# Editing a minibinder against an Elsinoaceae major facilitator superfamily protein

The target was a major facilitator superfamily domain-containing protein from Elsinoaceae, possibly a single domain of it.

Target sequence: MPSLVQNALLLESLGNILGGLSFLLTPRLTLSLLVRDPSALNPLSLTLWQMLGGITLALTVPLLAAYSDTPTGEAQRRSAYVTLGMGEGVIVPLLLAGWVKGSSPFGEGMVFGGSAVLAGAAAWRVWCLVVRPEVMAVDGGRKGQ

Starting minibinder, 73 residues: SSLEKILLKLIIQQFMQLEINSLLVKYYVTEDEEEEDGDEEEEEKVEELREQPIKSFSDFFSFNFEFFIEILD

The site was mostly helical and hydrophobic. The binder's first helix ran from target Asn42, past Leu48, Leu52 and Ile55, to a more polar patch around target Gln76, Ser79 and Thr83. Its second helix covered target Met86, Val90 and Leu94, ending near Lys101.

All structures and binding outcomes here were computed, not measured. Each mutant carried changes to the binder and was compared with the baseline, the best design up to that point.

## Mutant 1: N21M and L72F

Benchmarked against the baseline, the N21M/L72F mutant ranked far lower for predicted binding. Binder Asn21 had hydrogen-bonded to target Gln76, Ser79 and the backbone of Ala80, a network that methionine's side chain cannot reproduce. The binder adopted a different pose, with its Met21 on target Val82 and Met86. Binder Phe72 traded a backbone hydrogen bond to target Lys101 for packing around that residue.

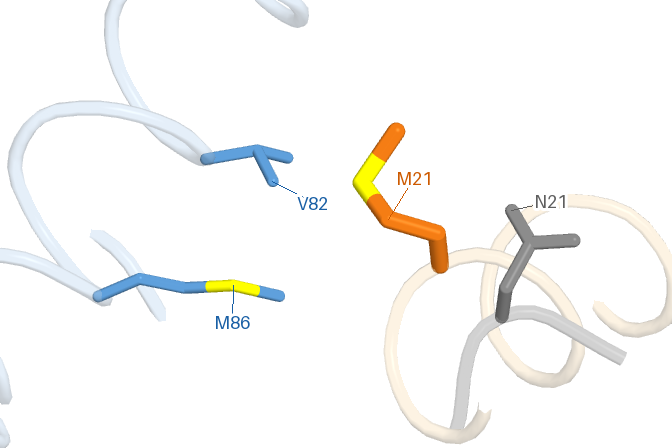
N21M near target Val82 and Met86, with the old binder laid onto the new pose (old side chain gray, new orange, target residues blue). In every panel, a dashed line is a polar contact in that particular model; the text goes by what most predictions agree on, which may be fewer bonds.

## Mutant 2: N21T and D73Y

Per the model, N21T with D73Y probably impaired recognition of the target severely. Binder Thr21 hydrogen-bonded to target Ser79 and Thr83 but lost the bonds to Gln76 and Ala80, suggesting that polarity alone could not replace asparagine's geometry. Binder Tyr73 also gave up a backbone bond to target Lys101, so either change could have contributed.

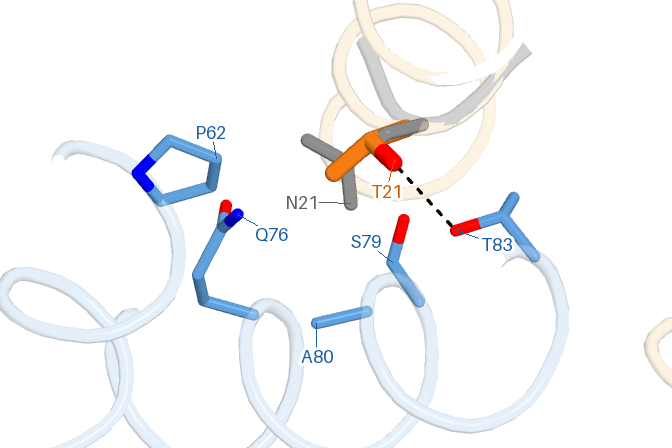
N21T among target Pro62, Gln76, Ser79, Ala80 and Thr83.

## Mutant 3: Q13Y and I20L

Our model estimated that Q13Y with I20L greatly diminished binding. Binder Gln13 had hydrogen-bonded to the backbone of target Gly87, and binder Ile20 had rested on target Thr83. Tyrosine may have been too bulky so near the target helix, but the mutant could not be placed reliably enough to tell.

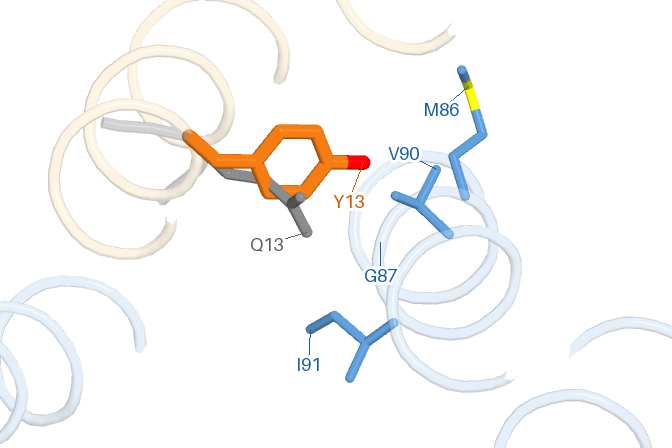
Q13Y beside target Met86, Gly87, Val90 and Ile91.

## Mutant 4: E4W and D73E

Against the baseline, the E4W/D73E mutant ranked far lower for computed binding. Binder Glu4 had hydrogen-bonded to target Asn42 while lying along Leu44, Ser45 and Leu48, a role that a rigid tryptophan might fill poorly. D73E lengthened a residue whose backbone had bonded to target Lys101. No dependable complex emerged to show the new contacts.

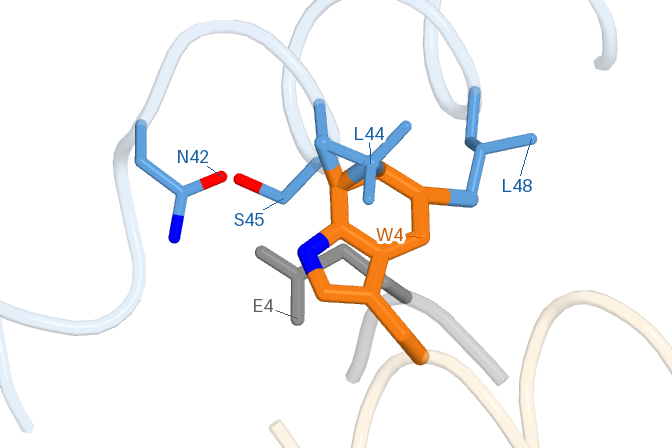
E4W beside target Asn42, Leu44, Ser45 and Leu48.

## Mutant 5: E4Q and L10I

The model indicated that E4Q with L10I probably weakened recognition sharply. E4Q removed a charge near target Asn42, and L10I moved the branch point of a side chain that had nestled against target Leu52 and Ile91. Both were chemically conservative, yet the binder's placement became uncertain, leaving the cause unresolved.

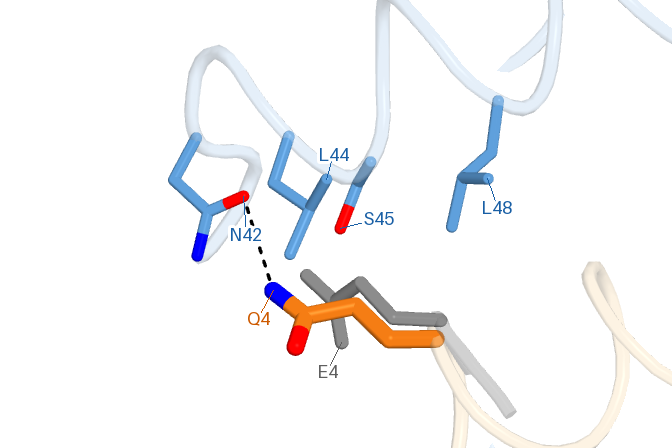
E4Q beside target Asn42, Leu44, Ser45 and Leu48.

## Mutant 6: I6F and Q14R

Our model estimated that I6F with Q14R boosted binding. Binder Ile6 had touched target Pro105 and Phe106; the larger phenylalanine kept Phe106 and reached target Leu94 and Leu95. Binder Arg14 lay on target Ile55 and Leu59 as glutamine had, presumably using its hydrocarbon stem. Fuller hydrophobic packing may have outweighed the hydrogen bonds lost elsewhere to target Gly87 and Lys101. Both changes entered the baseline.

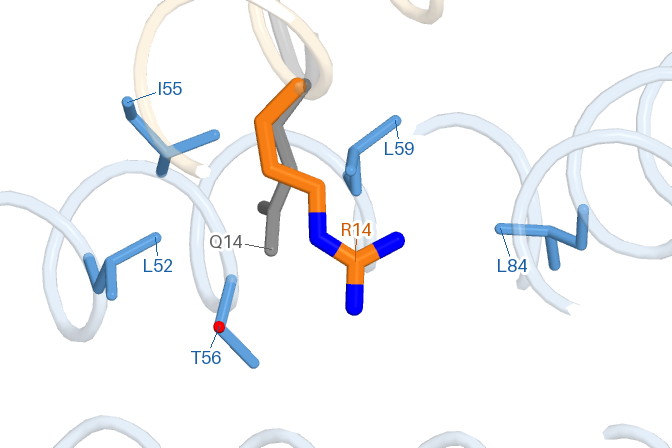
Q14R among target Leu52, Ile55, Thr56, Leu59 and Leu84.

## Mutant 7: F15L and L72V

Benchmarked against the new baseline, the F15L/L72V mutant ranked about equally for predicted binding. Binder Leu15 still met target Ile55. Binder Val72 lost packing against target Lys101 but kept its backbone hydrogen bond, which needs no particular side chain. Neither change was retained.

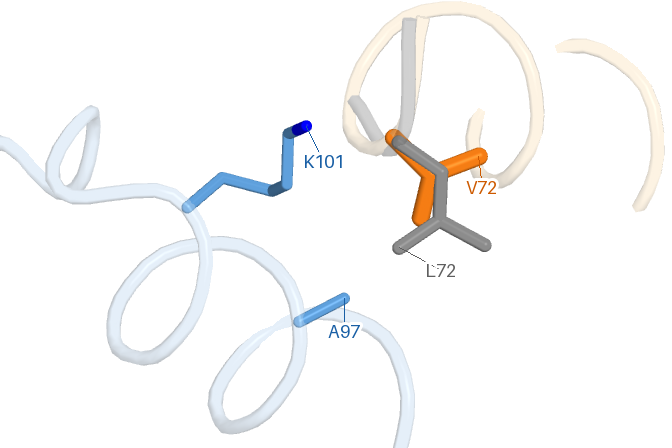
L72V near target Ala97 and Lys101.

## Mutant 8: Q13F and V25F

Per the model, Q13F with V25F probably impaired recognition severely. Binder Phe13 added target Gly87 and Val90 to its Ile91 contact, and binder Phe25 added target Thr72. However, binder Ile20, Phe57 and Phe60 lost touch with target Met86, Val82 and Gly87, respectively. One of the new rings may have pushed other parts of the binder away.

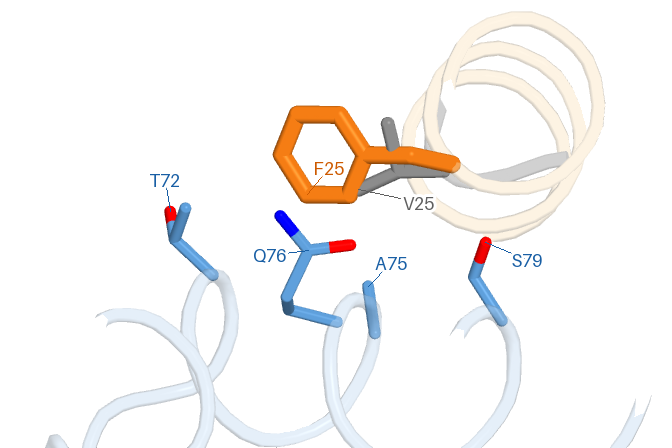
V25F beside target Thr72, Ala75, Gln76 and Ser79.

## Mutant 9: L8Q and V25F

By our model's estimate, L8Q with V25F strengthened binding. Binder Gln8 settled against target Leu48, which leucine had only grazed. Binder Phe25 again extended to target Thr72 while preserving contacts with Ala75, Gln76 and Ser79. Its acceptance here pointed to Q13F as the likelier problem in mutant 8, without showing which change drove this gain. Both were carried forward.

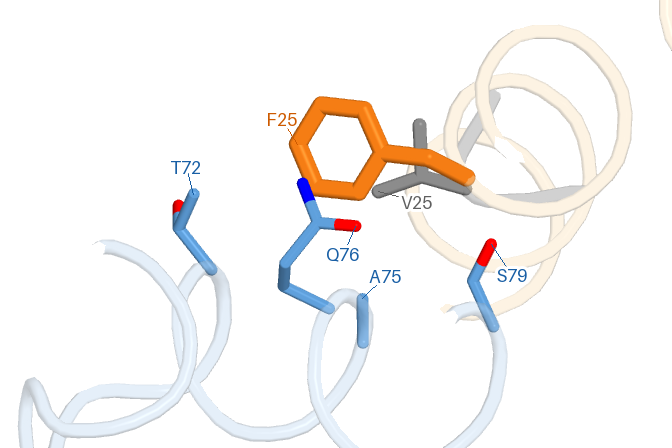
V25F with target Thr72, Ala75, Gln76 and Ser79.

## Mutant 10: F15Q and F68M

The F15Q/F68M mutant ranked about level with the baseline for modelled binding. Binder Gln15 scarcely reached target Ile55, suggesting that phenylalanine's contact there mattered little. Binder Met68, flexible and hydrophobic, covered target Pro93, Leu94 and Ala97 as the ring had. The baseline stood.

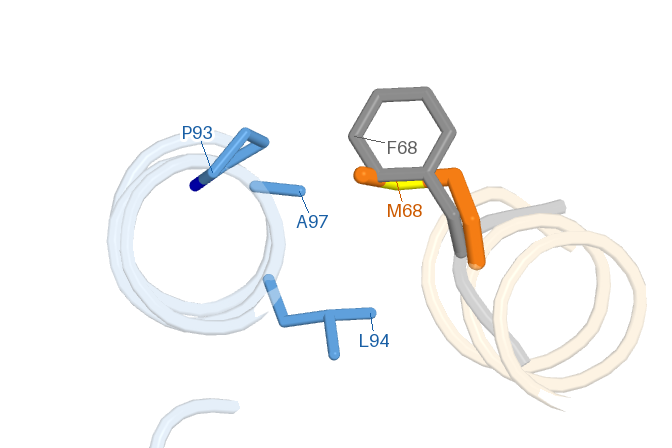
F68M beside target Pro93, Leu94 and Ala97.

## Mutant 11: F25M and I71Y

According to the model, F25M with I71Y probably impaired recognition. Binder Met25 lost target Thr72 and the backbone hydrogen bond to target Ser79. Binder Tyr71 kept target Leu94 but exchanged Ala97 for Gly98, while binder Phe6 came off target Leu94 and Leu95. Reduced coverage at one end or crowding at the other could explain the decline.

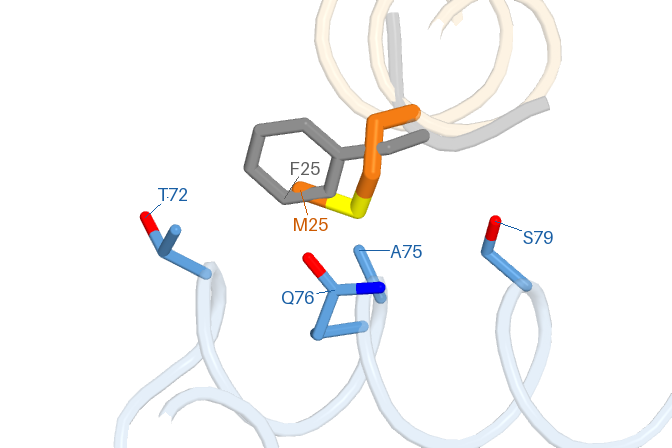
F25M beside target Thr72, Ala75, Gln76 and Ser79.

## Mutant 12: L7I and F68L

Our model estimated that L7I with F68L left binding essentially unchanged. Binder Ile7 held target Leu48 and Trp49 and swapped Ser45 for Leu31. The smaller binder Leu68 retained only target Leu94, but binder Leu72 picked up target Ala97, perhaps compensating. Neither change was kept.

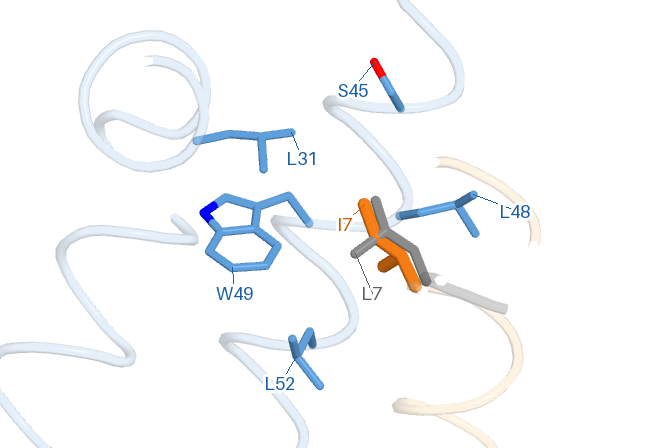
L7I among target Leu31, Ser45, Leu48, Trp49 and Leu52.

## Mutant 13: E4I and F6P

Compared with the baseline, the E4I/F6P mutant ranked far lower for predicted binding. Binder Ile4 preserved glutamate's packing but could not hydrogen-bond to target Asn42. Binder Pro6 touched target Pro105 and Phe106, abandoning Leu94 and Leu95. Proline also lacks the backbone hydrogen that helices rely on, so it may have distorted the first helix.

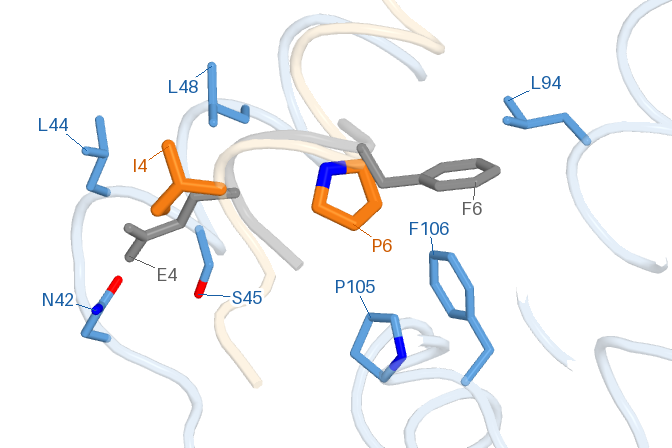
E4I and F6P with target Asn42, Leu48, Leu94, Pro105 and Phe106.

## Mutant 14: Q13F and R14K

Per the model, Q13F with R14K probably weakened recognition greatly. Binder Lys14 kept arginine's contacts with target Ile55 and Leu59. Binder Phe13 again pressed against target Gly87, Val90 and Ile91, while binder Ile20 lost target Met86 and binder Phe6 lost target Leu94 and Leu95. As in mutant 8, the ring may have acted as a wedge.

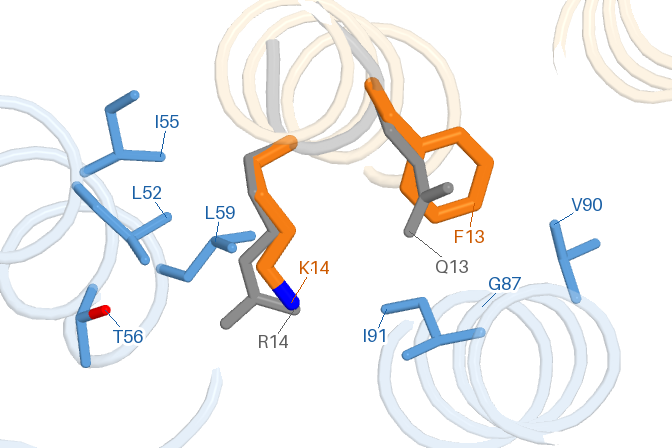
R14K and Q13F with target Ile55, Leu59, Gly87, Val90 and Ile91.

## Mutant 15: L7Q and R14V

Our model estimated that L7Q with R14V sharply diminished binding. The complex was too uncertain to yield new contacts. L7Q put a polar amide where leucine had packed against target Leu48 and Trp49, and R14V shortened the side chain spanning target Ile55 and Leu59. Either could have undermined hydrophobic packing.

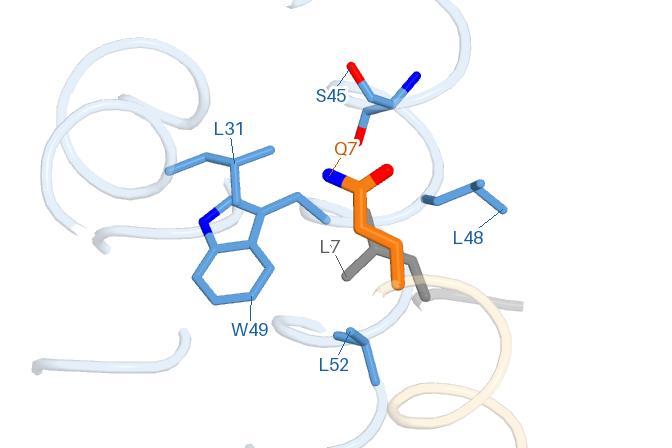
L7Q, laid onto the earlier design's pose, near target Leu31, Ser45, Leu48, Trp49 and Leu52.

## Mutant 16: F15L and N64S

Benchmarked against the baseline, the F15L/N64S mutant ranked about equally for computed binding. Binder Leu15 and Ser64, though smaller, still reached target Ile55 and Val90, respectively. Binder Gln13 slipped off target Ile91 and binder Arg14 off target Leu59, apparently at little cost. The changes were not adopted.

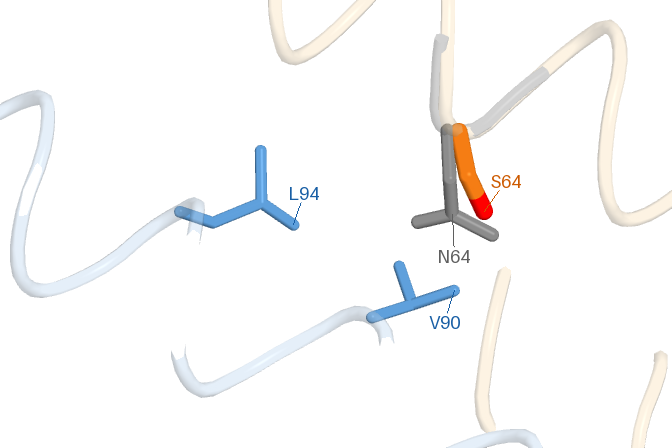
N64S near target Val90 and Leu94.

## Mutant 17: I20R and V29A

The model indicated that I20R with V29A probably impaired recognition severely. Binder Ile20 had leaned on target Met86, whereas arginine merely brushed target Thr83. Binder position 29 hardly met target Ala75 before or after. A charge beside a hydrophobic surface seemed the likelier cause, although no mutant isolated it.

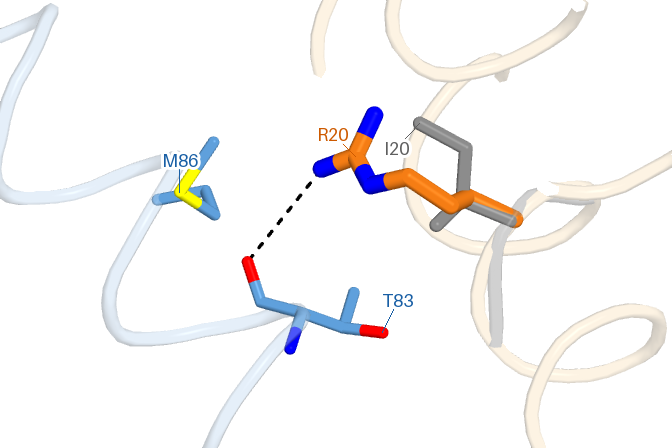
I20R near target Thr83 and Met86.

## Mutant 18: I11V and R14K

By our model's estimate, I11V with R14K did not appreciably change binding. Binder Val11 kept target Leu48, Met51 and Leu52, ceding target Ile55 to binder Leu18. Binder Lys14 lost target Leu59, which binder Gln17 picked up. Neighbors seemed to fill the gaps, and lysine's acceptance further implicated Q13F in mutant 14. The baseline was unchanged.

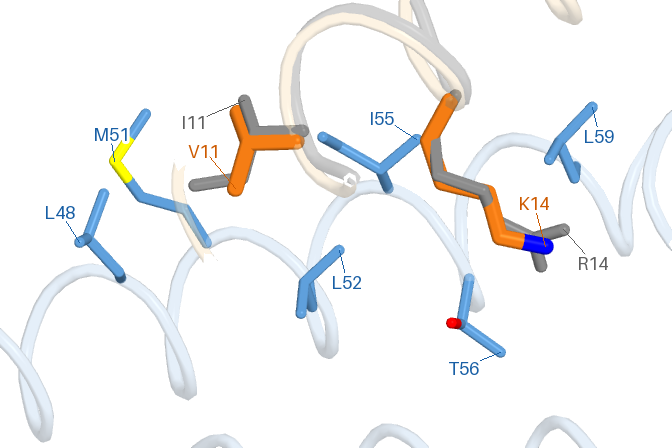
I11V and R14K with target Leu48, Met51, Leu52, Ile55 and Leu59.

## Mutant 19: I11V and F57M

Against the baseline, the I11V/F57M mutant ranked higher for predicted binding. Binder Val11 again left target Ile55 to binder Leu18, and binder Met57 lay on target Met86 as phenylalanine had. Comparison with mutant 18 hinted that the flexible methionine helped, but that mutant also carried R14K, and the contacts did not explain the gain. Both changes were kept.

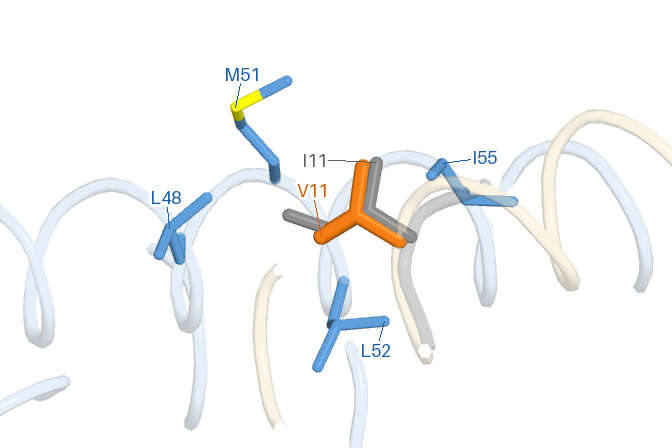
I11V beside target Leu48, Met51, Leu52 and Ile55.

## The resulting design

Mutant 19 was the best overall, ranking far above the start for predicted binding. It combined I6F, L8Q, I11V, Q14R, V25F and F57M, and its interface was modelled with confidence.

Final sequence: SSLEKFLQKLVIQRFMQLEINSLLFKYYVTEDEEEEDGDEEEEEKVEELREQPIKSMSDFFSFNFEFFIEILD

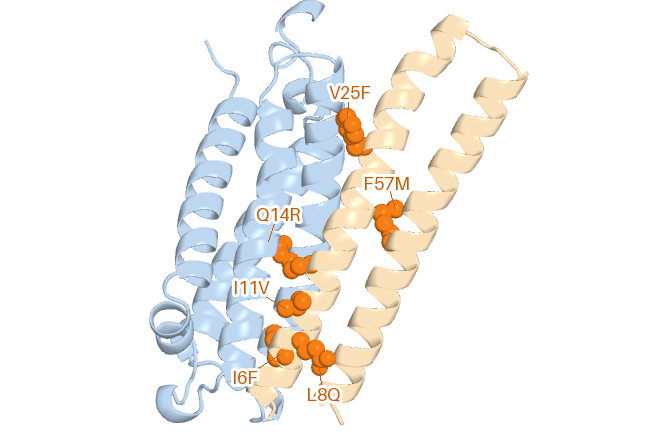
The final complex, with the target pale blue, the binder pale orange and side chains that differ from the start as orange spheres.

## What this target wants from a binder

The predictions favored a long hydrophobic face with specific polar anchors. Binder positions 7, 10, 11 and 18 supplied aliphatic side chains to the target stretch from Leu48 to Leu59, while binder Met57, Phe60 and Phe61 covered target Met86. Phenylalanine was favored at binder position 6, against target Leu94, Leu95 and Phe106, and at 25, reaching target Thr72. Binder position 14 suited a long side chain such as arginine or lysine.

The favored polar anchors were binder Glu4, bonded to target Asn42, and binder Asn21, bonded to target Gln76, Ser79 and Ala80. The final model also placed binder Asp32 in a salt bridge with target Arg78. Binder positions 15, 64, 68 and 72 tolerated the smaller side chains tried.

On the binder, the predictions argued against aromatics at 13, arginine at 20, proline at 6, a polar residue at 7, and replacing Glu4 or Asn21. Because changes always came in pairs, these preferences remain inferences. Added bulk was favored only where the surrounding interface appeared able to accommodate it.